Designing an antibody Fv against an HTH-like domain-containing protein from Actinomycetes

Target sequence: MCRLLGVPRSSYYSWRRWVATETATKARRRELGTHVDRVFTEGRGTYGCRRVAAQLNREGHACSVELVADLMRELGLRAIPLS

Starting heavy and light chains, each numbered sequentially: VH: DVQLQESGPSLVKPSQTLSLTCSVTGDIRSALSLSWIRKFPGNRLEYMGFVDSDGDANYNPSLKSRISITRDTSKNQYYLDLNSVTTEDTATYYCANILRGYWGQGTLVTVSA VL: DIVLTQSPATLSVTPGNSVSLSCRASQSIESFLHWYQQKSHESPRLLIKYASITLSGIPSRFSGSGSGTDFTLSINSVETEDFGMYFCQQAYEQIWTFGGGTKLEIK

All structures and binding effects here are computed estimates, untested by experiment.

Trial 1. Heavy F50R + heavy D54R + light Y50H seems to hurt predicted binding badly. In the parent, the best design so far, heavy F50 rests against target R30 and heavy D54 forms a salt bridge with target K26. Light Y50 lies across target D37, R38 and T41, hydrogen bonding to D37 and the backbone of T34 and R38. The variant cannot be placed reliably. Arginines facing a positive patch may be repelled, and histidine has less reach than tyrosine, but these effects cannot be separated.

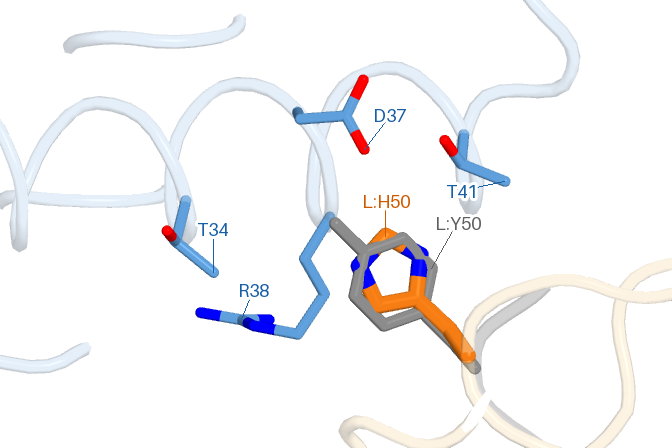
Light Y50H laid onto the parent's pose near target T34, D37, R38 and T41, with the old side chain gray, the new one orange and target residues blue. Throughout, dashed lines are the polar contacts of just the one model drawn; some don't hold up in repeat predictions, and the text doesn't count them.

Trial 2. With light Y92K, the binder is predicted to bind more strongly than the parent. Neither tyrosine nor lysine at this CDR-L3 position touches the target consistently, so the contacts leave the gain unexplained. The change is carried forward.

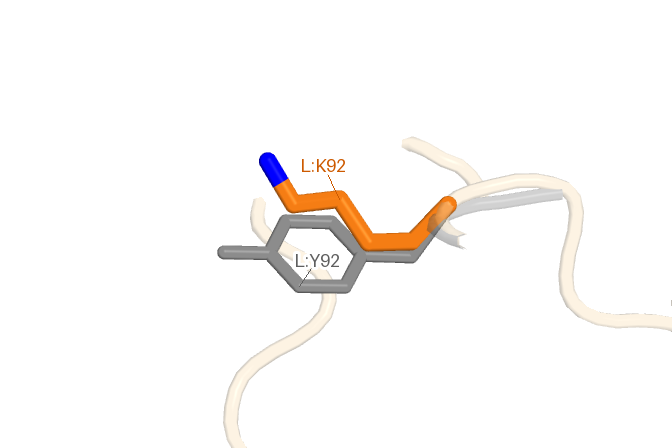
Light Y92K, with no target residue close enough to be drawn.

Trial 3. The verdict on heavy R29I is that predicted binding is essentially unaffected. Isoleucine removes a positive charge in CDR-H1 near target R78 and packs against that residue, while heavy L32 loses contact with target E74. Either these effects offset each other or the repulsion costs little. The parent stays.

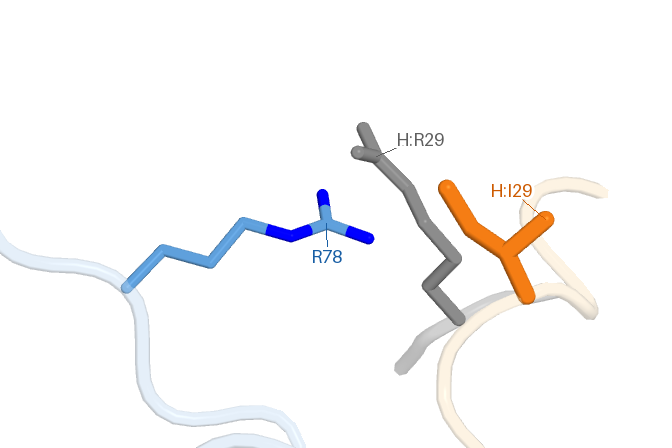
Heavy R29I beside target R78.

Trial 4. Judged against the parent, heavy S30T + heavy D54E + heavy D56S confers diminished predicted binding. Heavy T30 gives up serine's hydrogen bond to target R78 and meets target R73 instead. The longer heavy E54 switches its salt bridge from target K26 to target R29, and heavy S56 offers K26 only a hydrogen bond. Heavy D52 also loses its bridge to K26, and heavy L32 leaves target E74. Breaking up the acidic cluster around K26 may contribute, though no change is isolated.

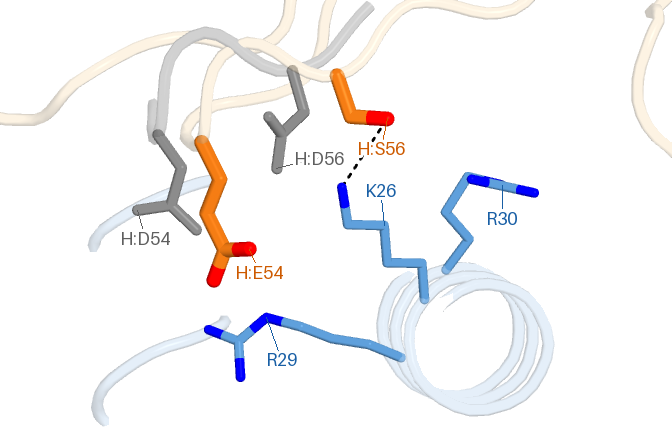
Heavy D56S and D54E with target K26, R29 and R30.

Trial 5. Swapped into the parent, heavy N58E does not appreciably alter predicted binding. The CDR-H2 asparagine only grazes target R30, whereas glutamate packs against it and forms a salt bridge. A new charge pair need not pay off, perhaps because both partners must shed water to form it. The change is not kept.

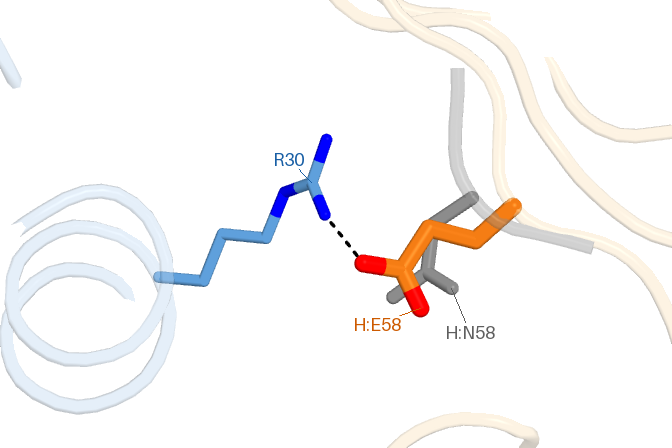
Heavy N58E beside target R30.

Trial 6. Following heavy D52G + heavy D56Y + heavy R100A, the complex shows severely impaired predicted binding. Glycine removes heavy D52's salt bridges to target K26 and R30. Heavy Y56 packs against both but has no charge, and heavy D54's bridge to K26 disappears too. In CDR-H3, alanine loses arginine's hydrogen bond to the target G76 backbone and its packing against L77. New hydrogen bonds from heavy S33 and N97 to the backbone of target E74 and L75 apparently cannot compensate.

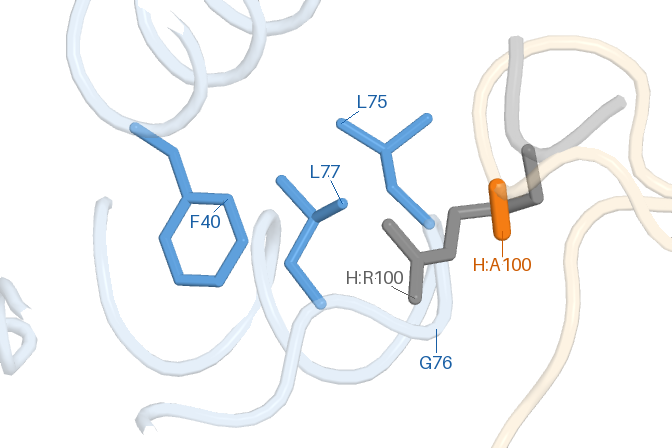
Heavy R100A with target F40, L75, G76 and L77.

Trial 7. Heavy D56E + heavy R100W + light K49R appears to do great harm to predicted binding. In the parent, heavy D56 pairs with target K26, heavy R100 meets target G76 and L77, and the framework residue light K49 pairs with target D37 and touches T41. No dependable pose emerges for the variant. All the replacements are larger, so crowding is possible, but the cause is unresolved.

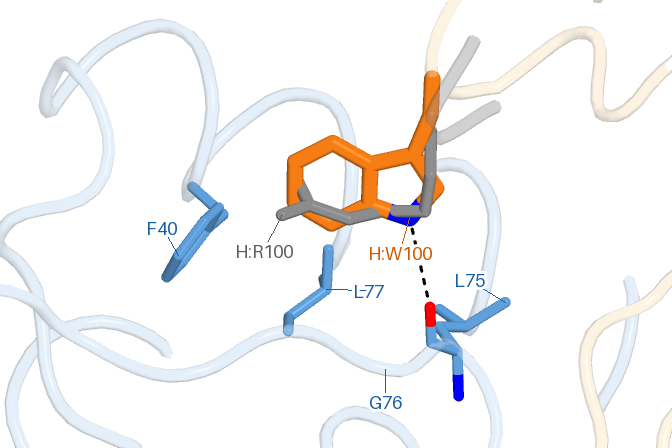
Heavy R100W with target F40, L75, G76 and L77.

Trial 8. With heavy F50L + heavy D56S + light T54N, the binder is expected to bind about as strongly as the parent. Heavy L50 scarcely reaches target R30, and light N54 loses a backbone hydrogen bond to target R44. Heavy S56 again hydrogen bonds to target K26, while heavy D52 loses its bridge to K26 and packs against R30. Since D56S is tolerated here, trial 4's loss more likely involves its other changes. The parent stays.

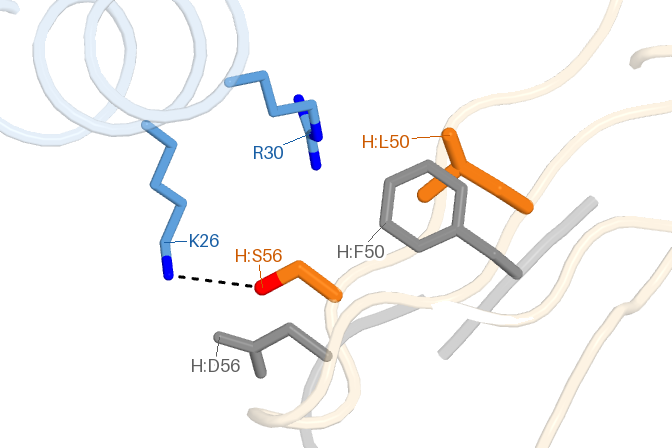
Heavy D56S and F50L with target K26 and R30.

Trial 9. For heavy S53T, the upshot is little effect on predicted binding. Threonine's extra methyl group turns a glancing contact with target E74 into packing. However, heavy D56 stops packing against target K26, and heavy L99 against target D37, so the local gain may be offset. The change is dropped.

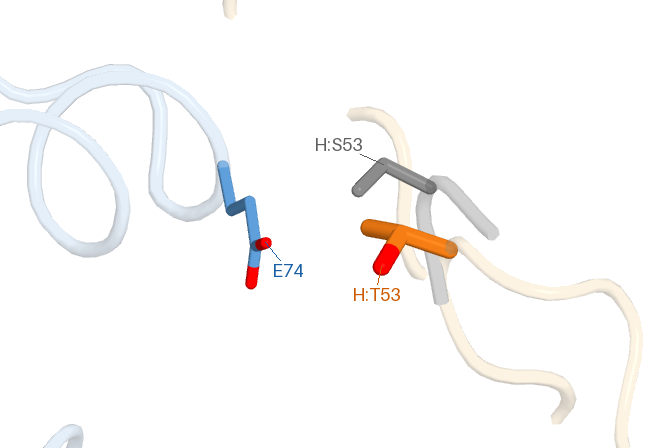
Heavy S53T beside target E74.

Trial 10. Relative to the parent, heavy D52G + heavy D54S + heavy L99A gives weaker predicted binding. The CDR-H2 changes remove heavy D52's salt bridges to target K26 and R30 and heavy D54's to K26. Heavy A99 packs against target L75, where leucine met target D37. Heavy S33 and S53 gain contacts with target E74 as heavy L32 loses its own. Shedding acids opposite a basic patch is a plausible cause, consistent with trial 6.

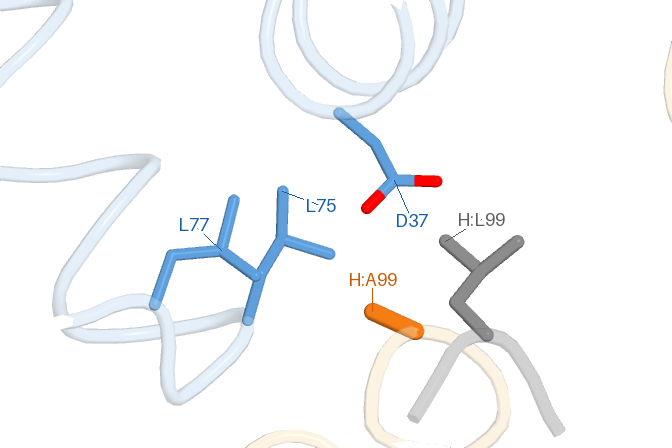
Heavy L99A with target D37, L75 and L77.

Trial 11. Introduced into the parent, heavy S33L + light F32Y + light T54L boosts predicted binding. In CDR-L1, tyrosine preserves phenylalanine's packing against target T34, H35 and R38 and adds hydrogen bonds to H35 and R38. Heavy L33 brushes target E74 and L75, and light L54 retains the backbone hydrogen bond to target R44. The new hydroxyl is the most visible difference, but the gain belongs to the combination, which becomes the parent.

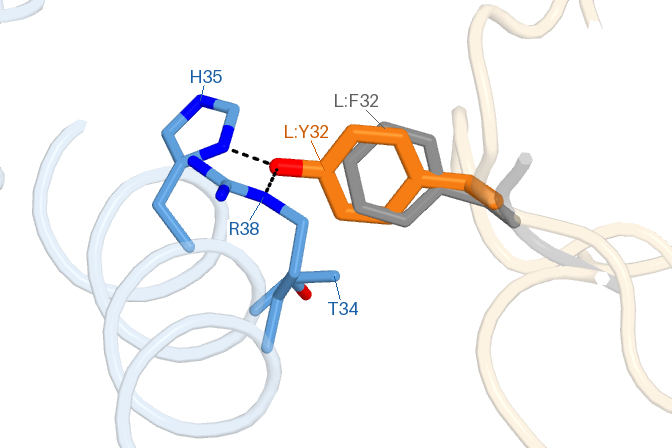
Light F32Y with target T34, H35 and R38.

Trial 12. After heavy F50M + heavy A57Q + heavy R100W, the complex shows roughly unchanged predicted binding. Heavy M50 loses contact with target R30, heavy Q57 skims it as alanine did, and heavy N58 now packs against it. Heavy W100 trades arginine's contacts for a hydrogen bond to the target L75 backbone and packing against G76, while heavy L32 leaves target E74. Tryptophan can evidently fit, so it is unlikely to explain trial 7 alone. The parent stays.

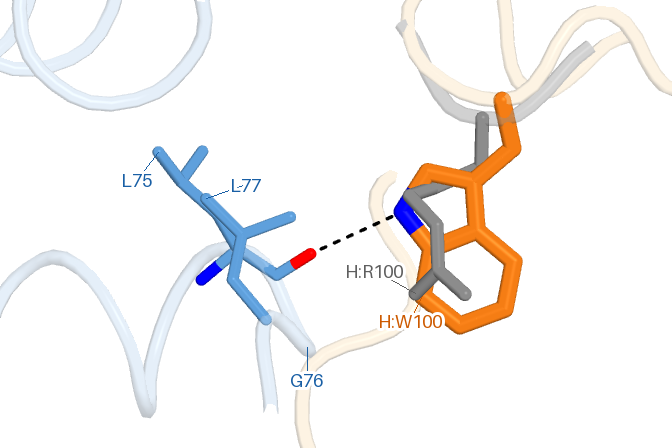
Heavy R100W with target L75, G76 and L77.

Trial 13. Heavy S53K + heavy N58D + light S31Y looks very damaging to predicted binding. Heavy K53 replaces serine's hydrogen bond to target E74 with a salt bridge, and light Y31 gains packing and a hydrogen bond with target R38. Heavy D58, like asparagine, hardly reaches target R30. These seemingly favorable contacts do not account for the loss.

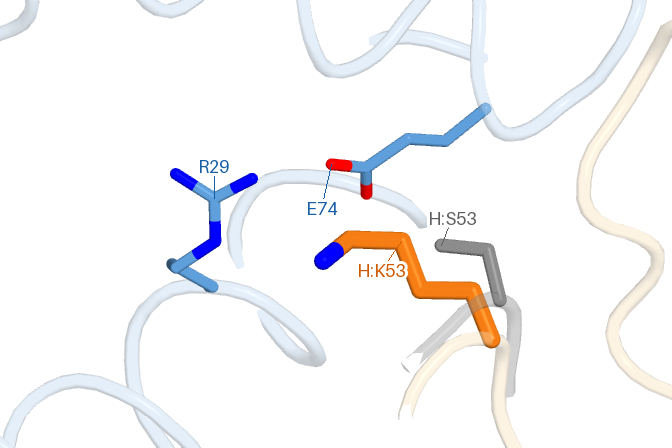
Heavy S53K with target R29 and E74.

Trial 14. With light I53T, the binder is modeled to bind about as strongly as the parent. This CDR-L2 position keeps its packing against target T41 and exchanges E42 for R44, while heavy S53 loses its contacts with target E74. Either branched side chain seems acceptable, polar or not. Isoleucine stays.

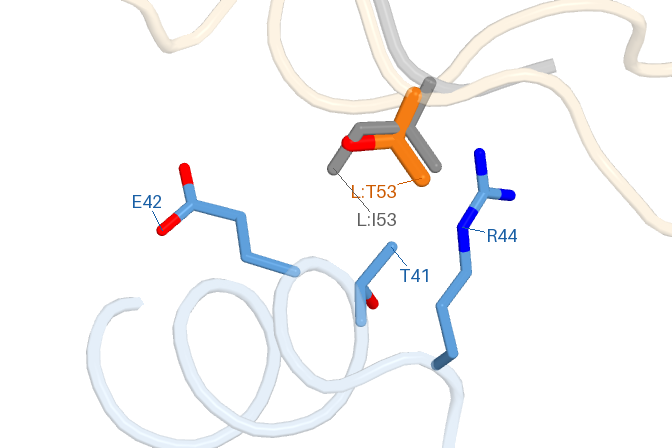
Light I53T with target T41, E42 and R44.

Trial 15. The bottom line on light Y32L is no real shift in predicted binding. Leucine still packs against target T34 and H35, but loses contact with R38 and makes no hydrogen bonds. Heavy S53 and D56 also lose packing against target E74 and K26, respectively. The hydroxyl therefore seems dispensable, which cautions against crediting it for trial 11. Tyrosine stays.

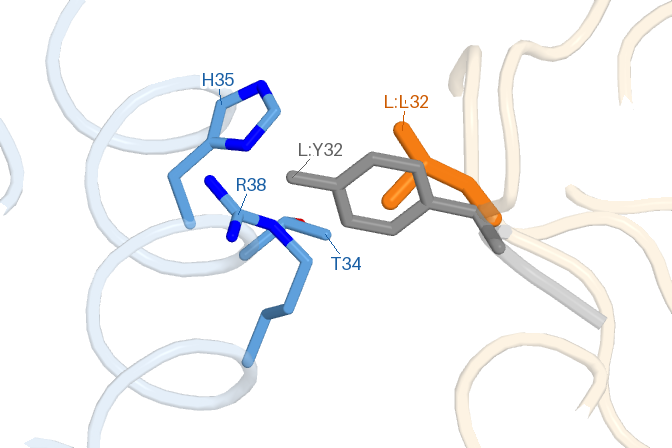
Light Y32L with target T34, H35 and R38.

Trial 16. Compared with the parent, heavy L32G + heavy N58V + light S31K confers improved predicted binding. Light K31 reaches target E42 to form a salt bridge, where serine only grazed target R38. Heavy G32 gives up packing against target E74, and heavy V58 remains at the edge of target R30. Heavy R29 and S30 now engage target R78, and light K49 hydrogen bonds to target T41, though light Y50 loses its bond to the target T34 backbone. The new charge pair and a resettled CDR-H1 may both help. All three changes are carried forward.

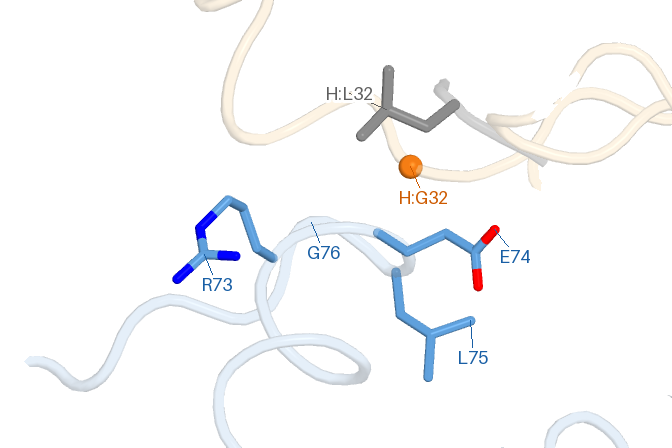
Heavy L32G with target R73, E74, L75 and G76.

Trial 17. Placed in the parent, heavy R29N + heavy F50Y + heavy L99N leaves predicted binding about the same. Heavy N29 sheds both the like charge and the packing at target R78. Heavy Y50 hydrogen bonds to target R30, and heavy V58 now packs against it. Heavy N99 largely withdraws from target D37, and heavy L33 stops packing against target L75. Gains and losses may balance, and the parent stays.

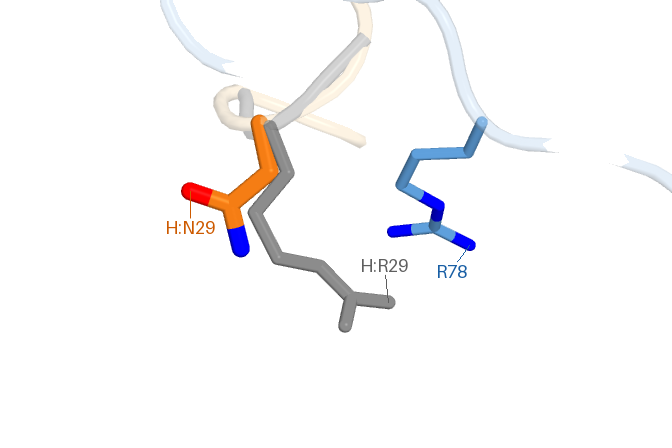
Heavy R29N beside target R78.

The best design comes from trial 16 and is predicted to bind far better than the start, with a confidently modeled interface. It carries heavy L32G + S33L + N58V and light S31K + F32Y + T54L + Y92K.

Final sequences: VH: DVQLQESGPSLVKPSQTLSLTCSVTGDIRSAGLLSWIRKFPGNRLEYMGFVDSDGDAVYNPSLKSRISITRDTSKNQYYLDLNSVTTEDTATYYCANILRGYWGQGTLVTVSA VL: DIVLTQSPATLSVTPGNSVSLSCRASQSIEKYLHWYQQKSHESPRLLIKYASILLSGIPSRFSGSGSGTDFTLSINSVETEDFGMYFCQQAKEQIWTFGGGTKLEIK

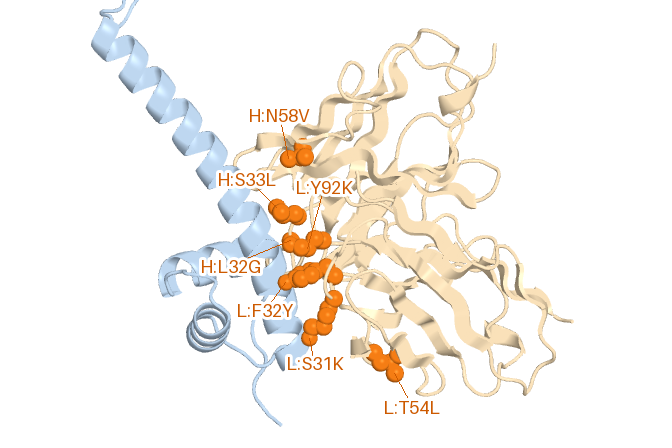
The final complex, with the target pale blue, the binder pale orange and side chains that differ from the start as orange spheres.

The predictions favor an acidic CDR-H2 opposite target K26 and R30. Every variant that replaces heavy D52 or D54 fares worse, though always alongside other changes, while heavy D56 can give way to serine. Nearby, small heavy S53 and hydrophobic heavy L33 meet target E74, with L33 also covering L75. Heavy R100 contacts the target loop at G76 and L77, where tryptophan also fits, and heavy D27 and S30 give target R78 acidic and polar partners.

Along the target helix from T34 to E42, the models favor an aromatic or leucine side chain at light 32, tyrosine at light 50, and lysines at light 49 and 31 facing target D37 and E42. The case for keeping light K49 and Y50 rests on their contacts and on combined changes only. Light K92 is favored despite having no steady contact.

The predictions argue against removing or reversing the charges at heavy 52 and 54, and suggest caution with a long basic residue at heavy 53 or a small one at heavy 100. They also discourage judging a change by its new contacts, since an added salt bridge can accompany a gain, a loss or no difference.